# Nanobody edits against a Nif11 domain-containing protein

The starting design is a nanobody (VHH) with no reliably predicted position on its target, a Nif11 domain-containing protein from Cyanophyceae.

Target sequence: MSSQVAQFHQQVLQDRTLVEQLRTAGNFQGFVHLTVKLGKEHGYNFTQREVETYVRRNMLTLIRQFS

Starting nanobody: EVQLVESGGGLVQAGGSLRLSCAASGFTIRNAIVYWYRQAPGKEREWVAAINKLGMSAYADSVKGRFTISRDNSKNTVYLQMNSLKPEDTAVYYCNVEVKYRDGGSVNYWGQGTQVTVSS

Backbone model:
């Protein structure tokens, strides 16, 4: 069973506009905030804490995806 | 000419701190991923830390909470702040810069390494 953050992550990988928007974050906190904002705009309901937890568990992968 | 130069290594007592630098020339690190690796005598090279252009950083479990990777694009340099050093941290530290191209390919540049020795 996938979390909403994990589901949004897969949607982001399929949408270059979302990838490019997230790549404009200036730092990690900005990335987390923008992820929550974009998630809400795309019908998800997850929190900053849930994003932080997901990123911490997947940090090396996400580092490569948003470079 | 493309070059990566690590510096800041040395001899330090356990519990001490060092700040390593990885200075790039001939290319920009602005959009690169930068990794730190280390290699102790007789062991395989192991990954230590990574940072991307967004400042997202990751650490090996053995250094988490003690090491901090950072970047300064204006100086084209990446740093590794190493605190609470242990004898187990003794190694040659290498920076590796991965530059990605639009076609999906990438190039990795390696420095020559800087020695860190932690005495008990």
């Amino acid at each position: 069973m996938s979390s909403q953050v994990a589901q949004f992550h897969q949607q982001v990988l399929q949408d270059r506009t979302l990838v490019e928007q997230l790549r404009t974050a200036g730092n990690f906190q900005g990335f987390v905030h923008l992820t929550v904002k974009l998630g809400k705009e795309h019908g998800y309901n997850f929190t900053q804490r849930e994003v932080e937890t997901y990123v911490r568990r997947n940090m090396l992968t996400l580092i490569r995806q948003f470079s | 000419e493309v070059q990566l130069v690590e510096s800041g290594g040395g001899l330090v007592q356990a519990g001490g701190s060092l700040r390593l630098s990885c200075a790039a020339s001939g290319f920009t690190i602005r959009n690169a991923i930068v990794y730190w690796y280390r290699q102790a005598p007789g062991k395989e090279r192991e990954w230590v830390a990574a940072i991307n252009k967004l400042g997202m950083s990751a650490y090996a479990d053995s250094v988490k909470g003690r090491f901090t990777i950072s970047r300064d694009n204006s100086k084209n340099t990446v740093y590794l702040q190493m605190n609470s050093l242990k004898p187990e941290d003794t190694a040659v530290y290498y920076c590796n810069v991965e530059v990605k191209y639009r076609d999906g390919g990438s190039v990795n540049y390696w420095g020559q390494g800087t020695q860190v020795t932690v005495s008990s």

All structures and binding changes here are computed, not measured. Numbering runs sequentially along each chain, without an antibody scheme. Each variant is built from and compared with the incumbent, the best design so far. Edited residues always belong to the binder.

## 1. Positions 33, 56 and 100

The edits are Ile33 to Leu in CDR1, Met56 to Phe in CDR2 and Lys100 to Phe in CDR3. The old residues have no assignable contacts. Judge this variant: does predicted binding drop?

Result: No, it climbs sharply, and this variant becomes the incumbent. Phe56 nestles among the target's Phe28, Phe31, Val55, Met59, Leu62 and Ile63, while Leu33 meets target Ile63 and Phe100 meets target Ser67. An aromatic ring plausibly anchors the binder in that hydrophobic patch, though the edits share the credit.

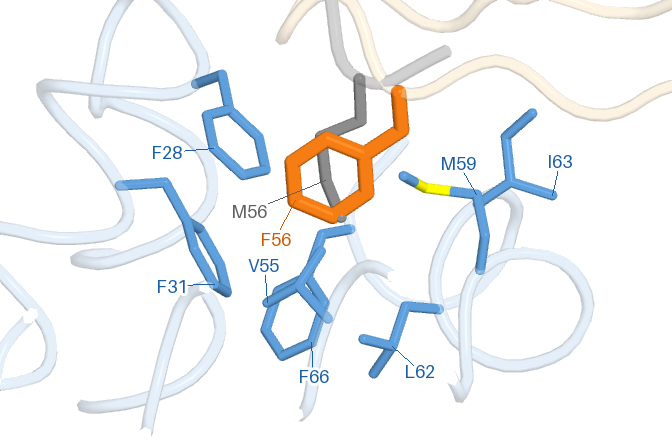
Met56 to Phe is shown among target Phe28, Phe31, Val55, Met59, Leu62 and Ile63, with the old side chain gray, the new one orange and target residues blue. In every panel, a dashed line is a polar contact in that particular model; some don't hold up in repeat predictions, and the text doesn't count them.

## 2. Positions 52, 56 and 100

This variant takes Asn52 to Thr, Phe56 to Val and Phe100 to Leu. Asn52, in CDR2, rests against target Ile63 and hydrogen-bonds to its backbone. Phe56 occupies the hydrophobic patch, and Phe100 touches target Ser67. Would the variant be expected to bind less well than the incumbent?

Result: Yes, far less well, with no dependable placement. Valine may underfill the patch and threonine may miss the hydrogen bond, but these effects cannot be separated.

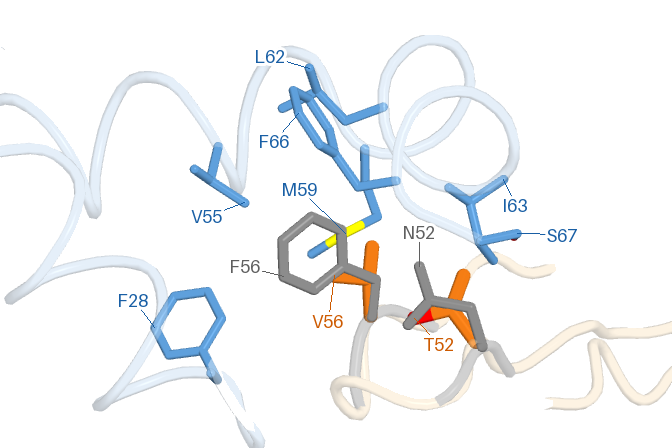
Phe56 to Val and Asn52 to Thr are overlaid on the incumbent's pose near target Phe28, Met59 and Ile63.

## 3. Position 54

Leu54, in CDR2, lies against the target's Ala25, Gly26, Asn27 and Phe31, and forms a backbone-to-backbone hydrogen bond with target Phe28. Is Leu54 to Phe a predicted upgrade?

Result: No, a large downgrade. The ring keeps the backbone bond and reaches target Arg23 and Phe66, but leaves Gly26. Binder Lys53 also loses target Ser67, and binder Phe56 loses target Met59. The extra bulk probably disturbs how the loop sits.

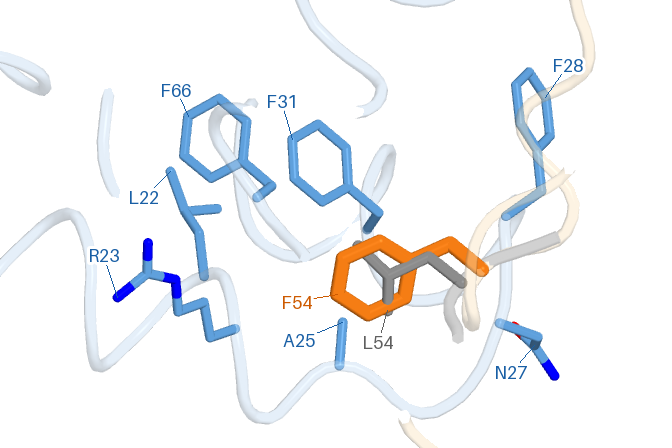
Leu54 to Phe is shown beside target Arg23, Ala25, Asn27, Phe28, Phe31 and Phe66.

## 4. Positions 51, 52 and 58

The edits, all in CDR2, are Ile51 to Pro, Asn52 to Leu and Ala58 to Phe. Ile51 grazes target Ile63, Asn52 bonds to that residue's backbone, and Ala58 touches target Leu60. Judge this variant: does computed binding drop?

Result: Yes, steeply, and its position becomes uncertain. Leucine's side chain cannot hydrogen-bond, proline may distort the backbone, and phenylalanine may crowd the interface. Any of these could be responsible.

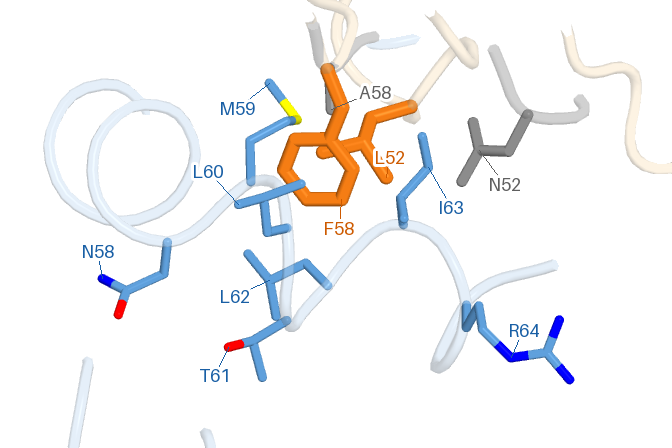
Ala58 to Phe and Asn52 to Leu are overlaid on the incumbent's pose near target Met59, Leu60 and Ile63.

## 5. Positions 33, 53 and 98

Here the edits are Leu33 to Tyr, Lys53 to Pro and Glu98 to Met. Leu33 touches target Ile63. Lys53, in CDR2, contacts target Arg23 and Ser67 and hydrogen-bonds to the Arg23 backbone. Glu98, in CDR3, forms a salt bridge with target Arg64. Would modelled binding be weaker than the incumbent's?

Result: Yes, much weaker, and the binder sits differently. Tyr33 touches target Ala25 and Gly30, bonding to the Ala25 backbone. Met98 meets the target's His33, Leu34 and Lys37, while Pro53 has no lasting contact. These new contacts apparently cannot replace the original arrangement with its salt bridge.

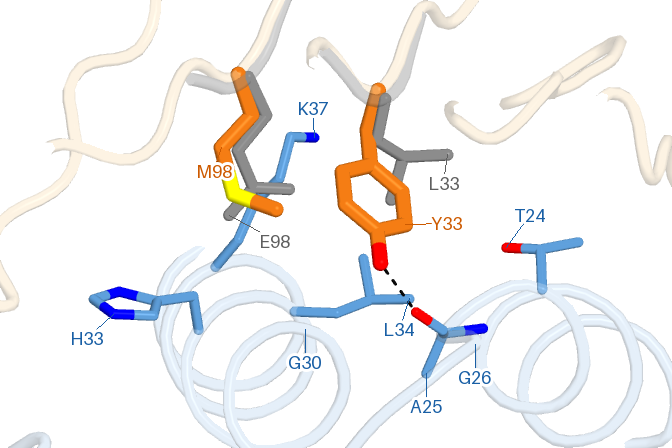
Leu33 to Tyr and Glu98 to Met appear near target Ala25, Gly30, His33, Leu34 and Lys37, with the old binder overlaid on the new pose.

## 6. Positions 53, 54 and 58

This variant takes Lys53 to Glu, Leu54 to Gln and Ala58 to Glu. The old residues contact, respectively, the target's Arg23 and Ser67, its loop around Gly26, and its Leu60. Is this a predicted upgrade?

Result: No, a severe downgrade with no settled pose. Charged or polar groups may be costly to bury against this largely nonpolar surface, although no single edit is isolated.

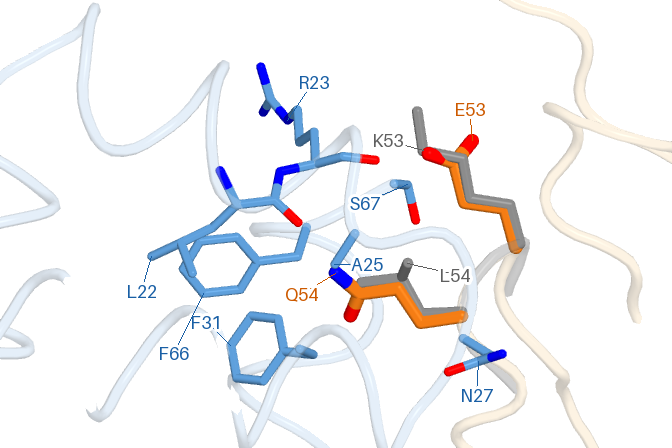
Leu54 to Gln and Lys53 to Glu are overlaid on the incumbent's pose near target Arg23, Ala25, Asn27 and Phe31.

## 7. Position 55

Gly55, in CDR2, makes no consistent contact with the target. Judge the Gly55 to Tyr variant: does predicted binding drop?

Result: No, it climbs, and Tyr55 joins the incumbent. The ring lies against target Asn27. Binder Leu33 and Phe100 gain contact with target Arg64, while binder Tyr35 loses its hydrogen bond to that arginine. Tyrosine probably helps by covering surface that glycine cannot reach.

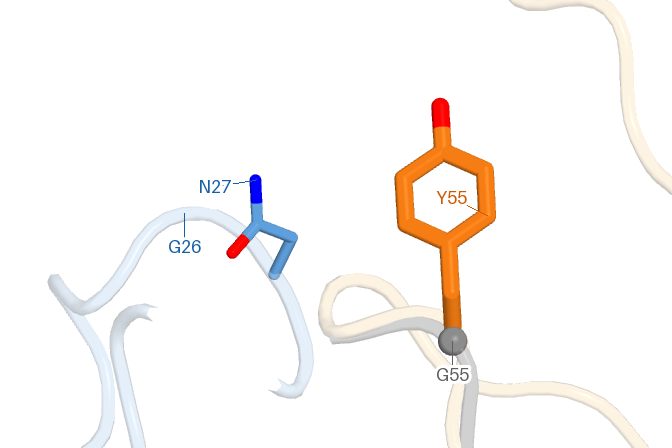
Gly55 to Tyr is shown beside target Gly26 and Asn27.

## 8. Positions 53, 57 and 100

The edits are Lys53 to Phe, Ser57 to Thr and Phe100 to Pro. Lys53 bonds to the target's Arg23 backbone, Ser57 in CDR2 brushes target Met59 and Ile63, and Phe100 rests on target Arg64 and Ser67. Would the variant be expected to bind less well than the incumbent?

Result: Yes, far less well, and it cannot be placed reliably. Losing the lysine's interactions, losing the ring at 100 or stiffening CDR3 could each contribute.

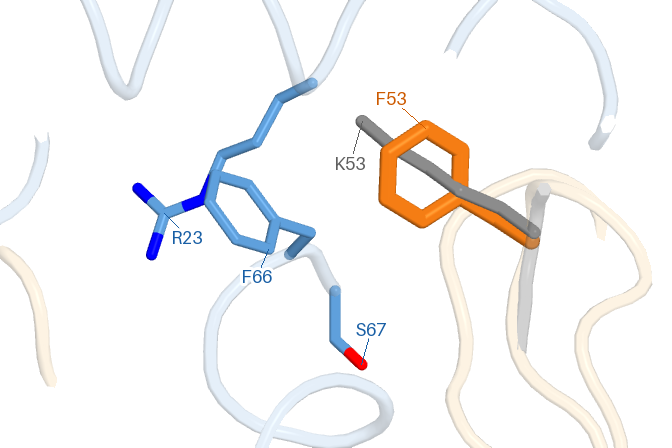
Lys53 to Phe is overlaid on the incumbent's pose near target Arg23, Phe66 and Ser67.

## 9. Position 52

Asn52 sits against target Ile63 and hydrogen-bonds to its backbone. Is Asn52 to Trp a computed upgrade?

Result: No, a major downgrade, leaving no trustworthy pose. The site seems to need a compact side chain with the right hydrogen-bonding geometry, and tryptophan is probably too large.

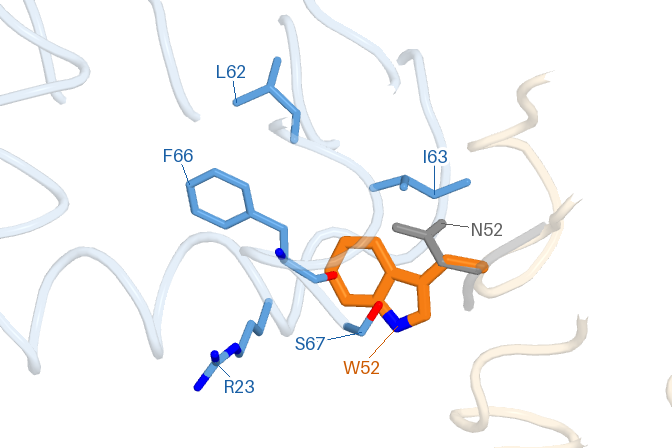
Asn52 to Trp is overlaid on the incumbent's pose near target Leu62, Ile63, Phe66 and Ser67.

## 10. Positions 35, 52 and 102

This variant takes Tyr35 to Leu, Asn52 to Asp and Arg102 to Tyr. Tyr35 in CDR1 and Arg102 in CDR3 only skim target Arg64 and Arg16, respectively, while Asn52 bonds to the target's Ile63 backbone. Judge this variant: does modelled binding drop?

Result: Yes, heavily, and the pose becomes unresolved. Aspartate matches asparagine in size but cannot ordinarily donate a hydrogen bond to a backbone carbonyl. That may matter, as may the other edits.

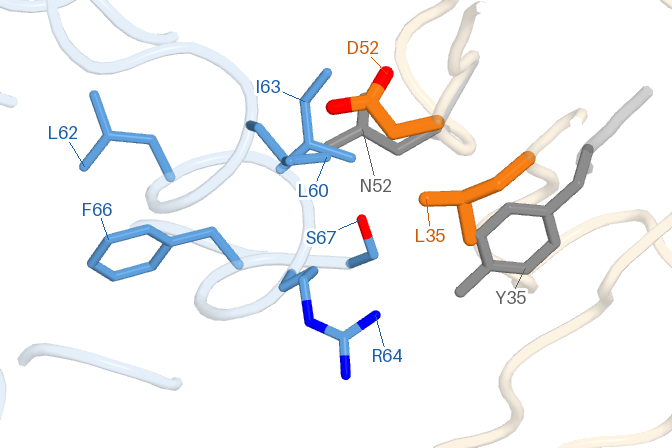
Asn52 to Asp and Tyr35 to Leu are shown near target Leu60, Ile63, Arg64 and Phe66.

## 11. Position 33

Leu33 lies against the target's Ile63, Arg64 and Ser67. Would the Leu33 to Gln variant be predicted to bind less well than the incumbent?

Result: Yes, much less well, with no clear placement. Glutamine is roughly as large as leucine, so its polarity is the likelier problem next to target Ile63.

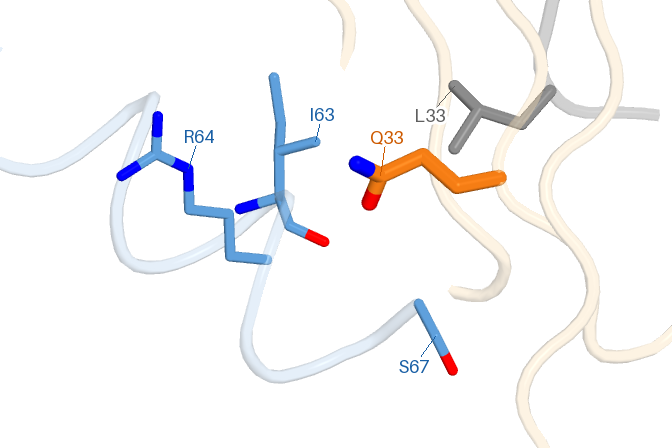
Leu33 to Gln is shown beside target Ile63, Arg64 and Ser67.

## 12. Position 100

Phe100 covers target Arg64 and Ser67. Is Phe100 to Gln a predicted upgrade?

Result: No, a large downgrade. Gln100 only grazes target Ser67, and binder Tyr35 regains its hydrogen bond to target Arg64 without making up the loss. A flexible amide seems a poor substitute for a broad nonpolar ring.

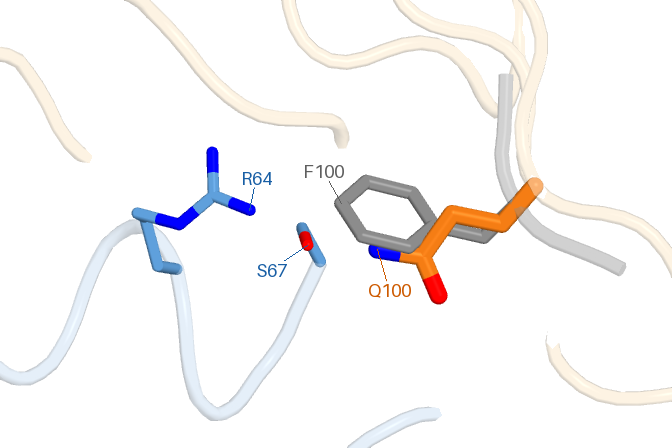
Phe100 to Gln is shown beside target Arg64 and Ser67.

## 13. Position 33

The edit is Leu33 to Ala, where the leucine contacts target Ile63, Arg64 and Ser67. Judge this variant: does computed binding drop?

Result: Yes, sharply. Ala33 makes only faint contact with target Ile63 and Ser67. Taken with the glutamine variant, this suggests the position needs both nonpolar character and enough reach.

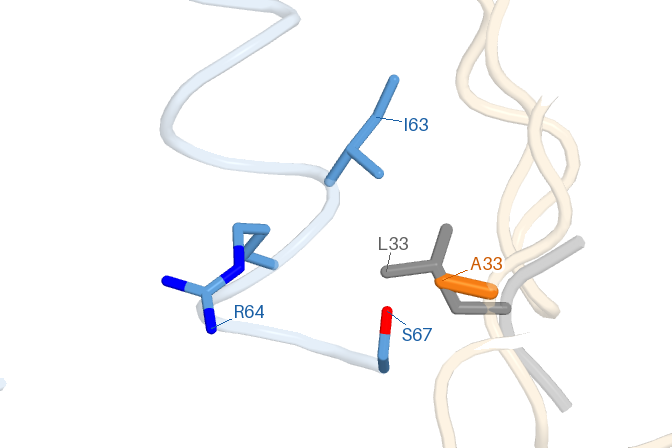
Leu33 to Ala is shown beside target Ile63, Arg64 and Ser67.

## 14. Position 100

The edit is Phe100 to Leu, replacing the ring that rests on target Arg64 and Ser67. Would the variant be expected to bind less well than the incumbent?

Result: Yes, less well, though the loss is smaller than with glutamine. Leu100 just brushes both residues, and a new salt bridge from binder Arg102 to target Glu20 does not compensate. Hydrophobicity seems to help here, and a flat ring more so.

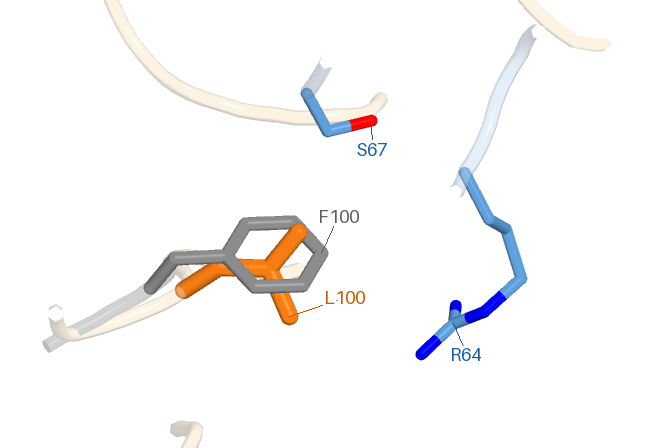
Phe100 to Leu is shown beside target Arg64 and Ser67.

## 15. Positions 51, 56 and 58

The edits are Ile51 to Leu, Phe56 to Tyr and Ala58 to Leu. Ile51 skims target Ile63, Phe56 fills the hydrophobic patch, and Ala58 lightly touches target Met59, Leu60 and Ile63. Is this a modelled upgrade?

Result: No, a steep downgrade without a dependable pose. Tyrosine may bury an unpaired hydroxyl in the patch, or Leu58 may be too bulky. The combination leaves the cause open.

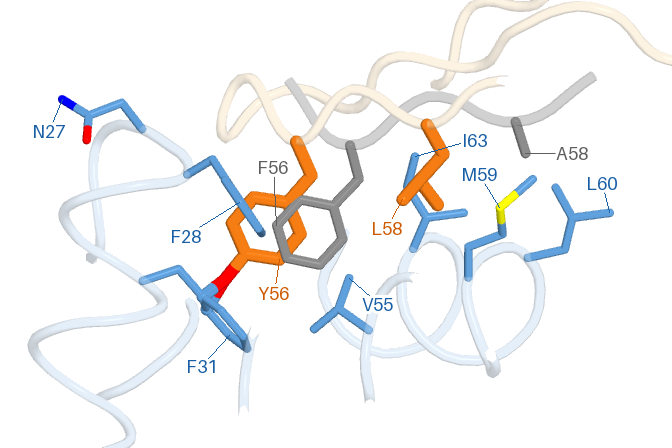
Phe56 to Tyr and Ala58 to Leu are shown near target Phe28, Phe31, Met59, Leu60 and Ile63.

## 16. Position 57

Ser57 makes glancing contact with target Met59 and Ile63. Judge the Ser57 to Met variant: does predicted binding drop?

Result: No, it climbs, and Met57 is carried forward. Its own contacts stay just as light, so they do not explain the gain. Binder Asn52 adds a hydrogen bond to the backbone of target Phe66, which may reflect a subtle settling of CDR2.

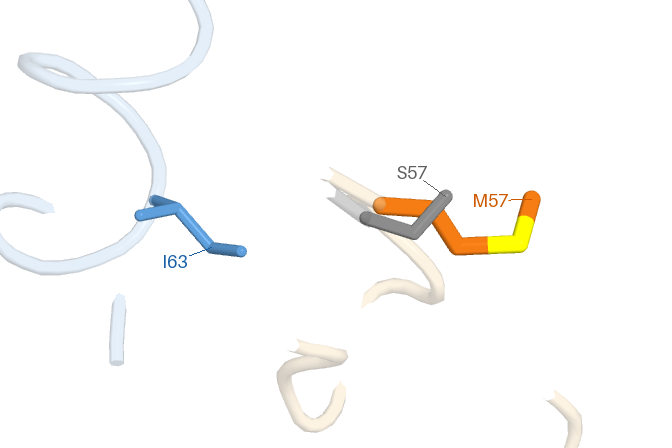
Ser57 to Met is shown beside target Ile63.

## The final design

Variant 16 is the best overall, carrying Ile33 to Leu, Gly55 to Tyr, Met56 to Phe, Ser57 to Met and Lys100 to Phe. It has a confidently modelled interface and is predicted to bind far better than the start.

Final nanobody: EVQLVESGGGLVQAGGSLRLSCAASGFTIRNALVYWYRQAPGKEREWVAAINKLYFMAYADSVKGRFTISRDNSKNTVYLQMNSLKPEDTAVYYCNVEVFYRDGGSVNYWGQGTQVTVSS

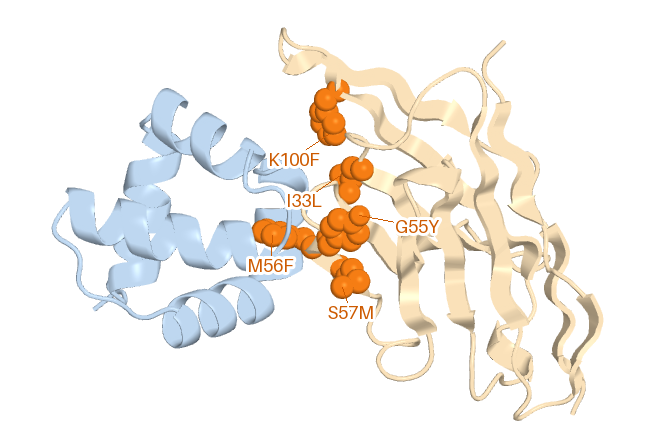
The whole final complex shows the target in pale blue, the binder in pale orange and side chains that differ from the start as orange spheres.

## What this target wants

The predictions favor an interface led by CDR2, with Phe56 in the hydrophobic patch between the target's Phe28, Phe31 and its helix around Met59 and Ile63. Asn52 supplies a compact amide for the backbone of target Ile63 and Phe66, and Lys53 bonds to the backbone of target Arg23. Leu54 and Tyr55 cover the target loop around Asn27. Methionine is preferred to serine at 57, for unclear reasons.

Outside CDR2, they favor a medium-sized nonpolar leucine at 33 against target Ile63 and Arg64, and an aromatic ring at 100 beside target Ser67. Glu98 provides an acidic partner for target Arg64, and framework Trp47 rests on target Leu60.

Single edits argue against bulky rings at 52 and 54, glutamine or alanine at 33, and glutamine or leucine at 100. Replacing Ile51, Lys53, Phe56, Ala58 or Glu98 also accompanies weaker predicted binding, but only in combined edits, so those warnings are less certain.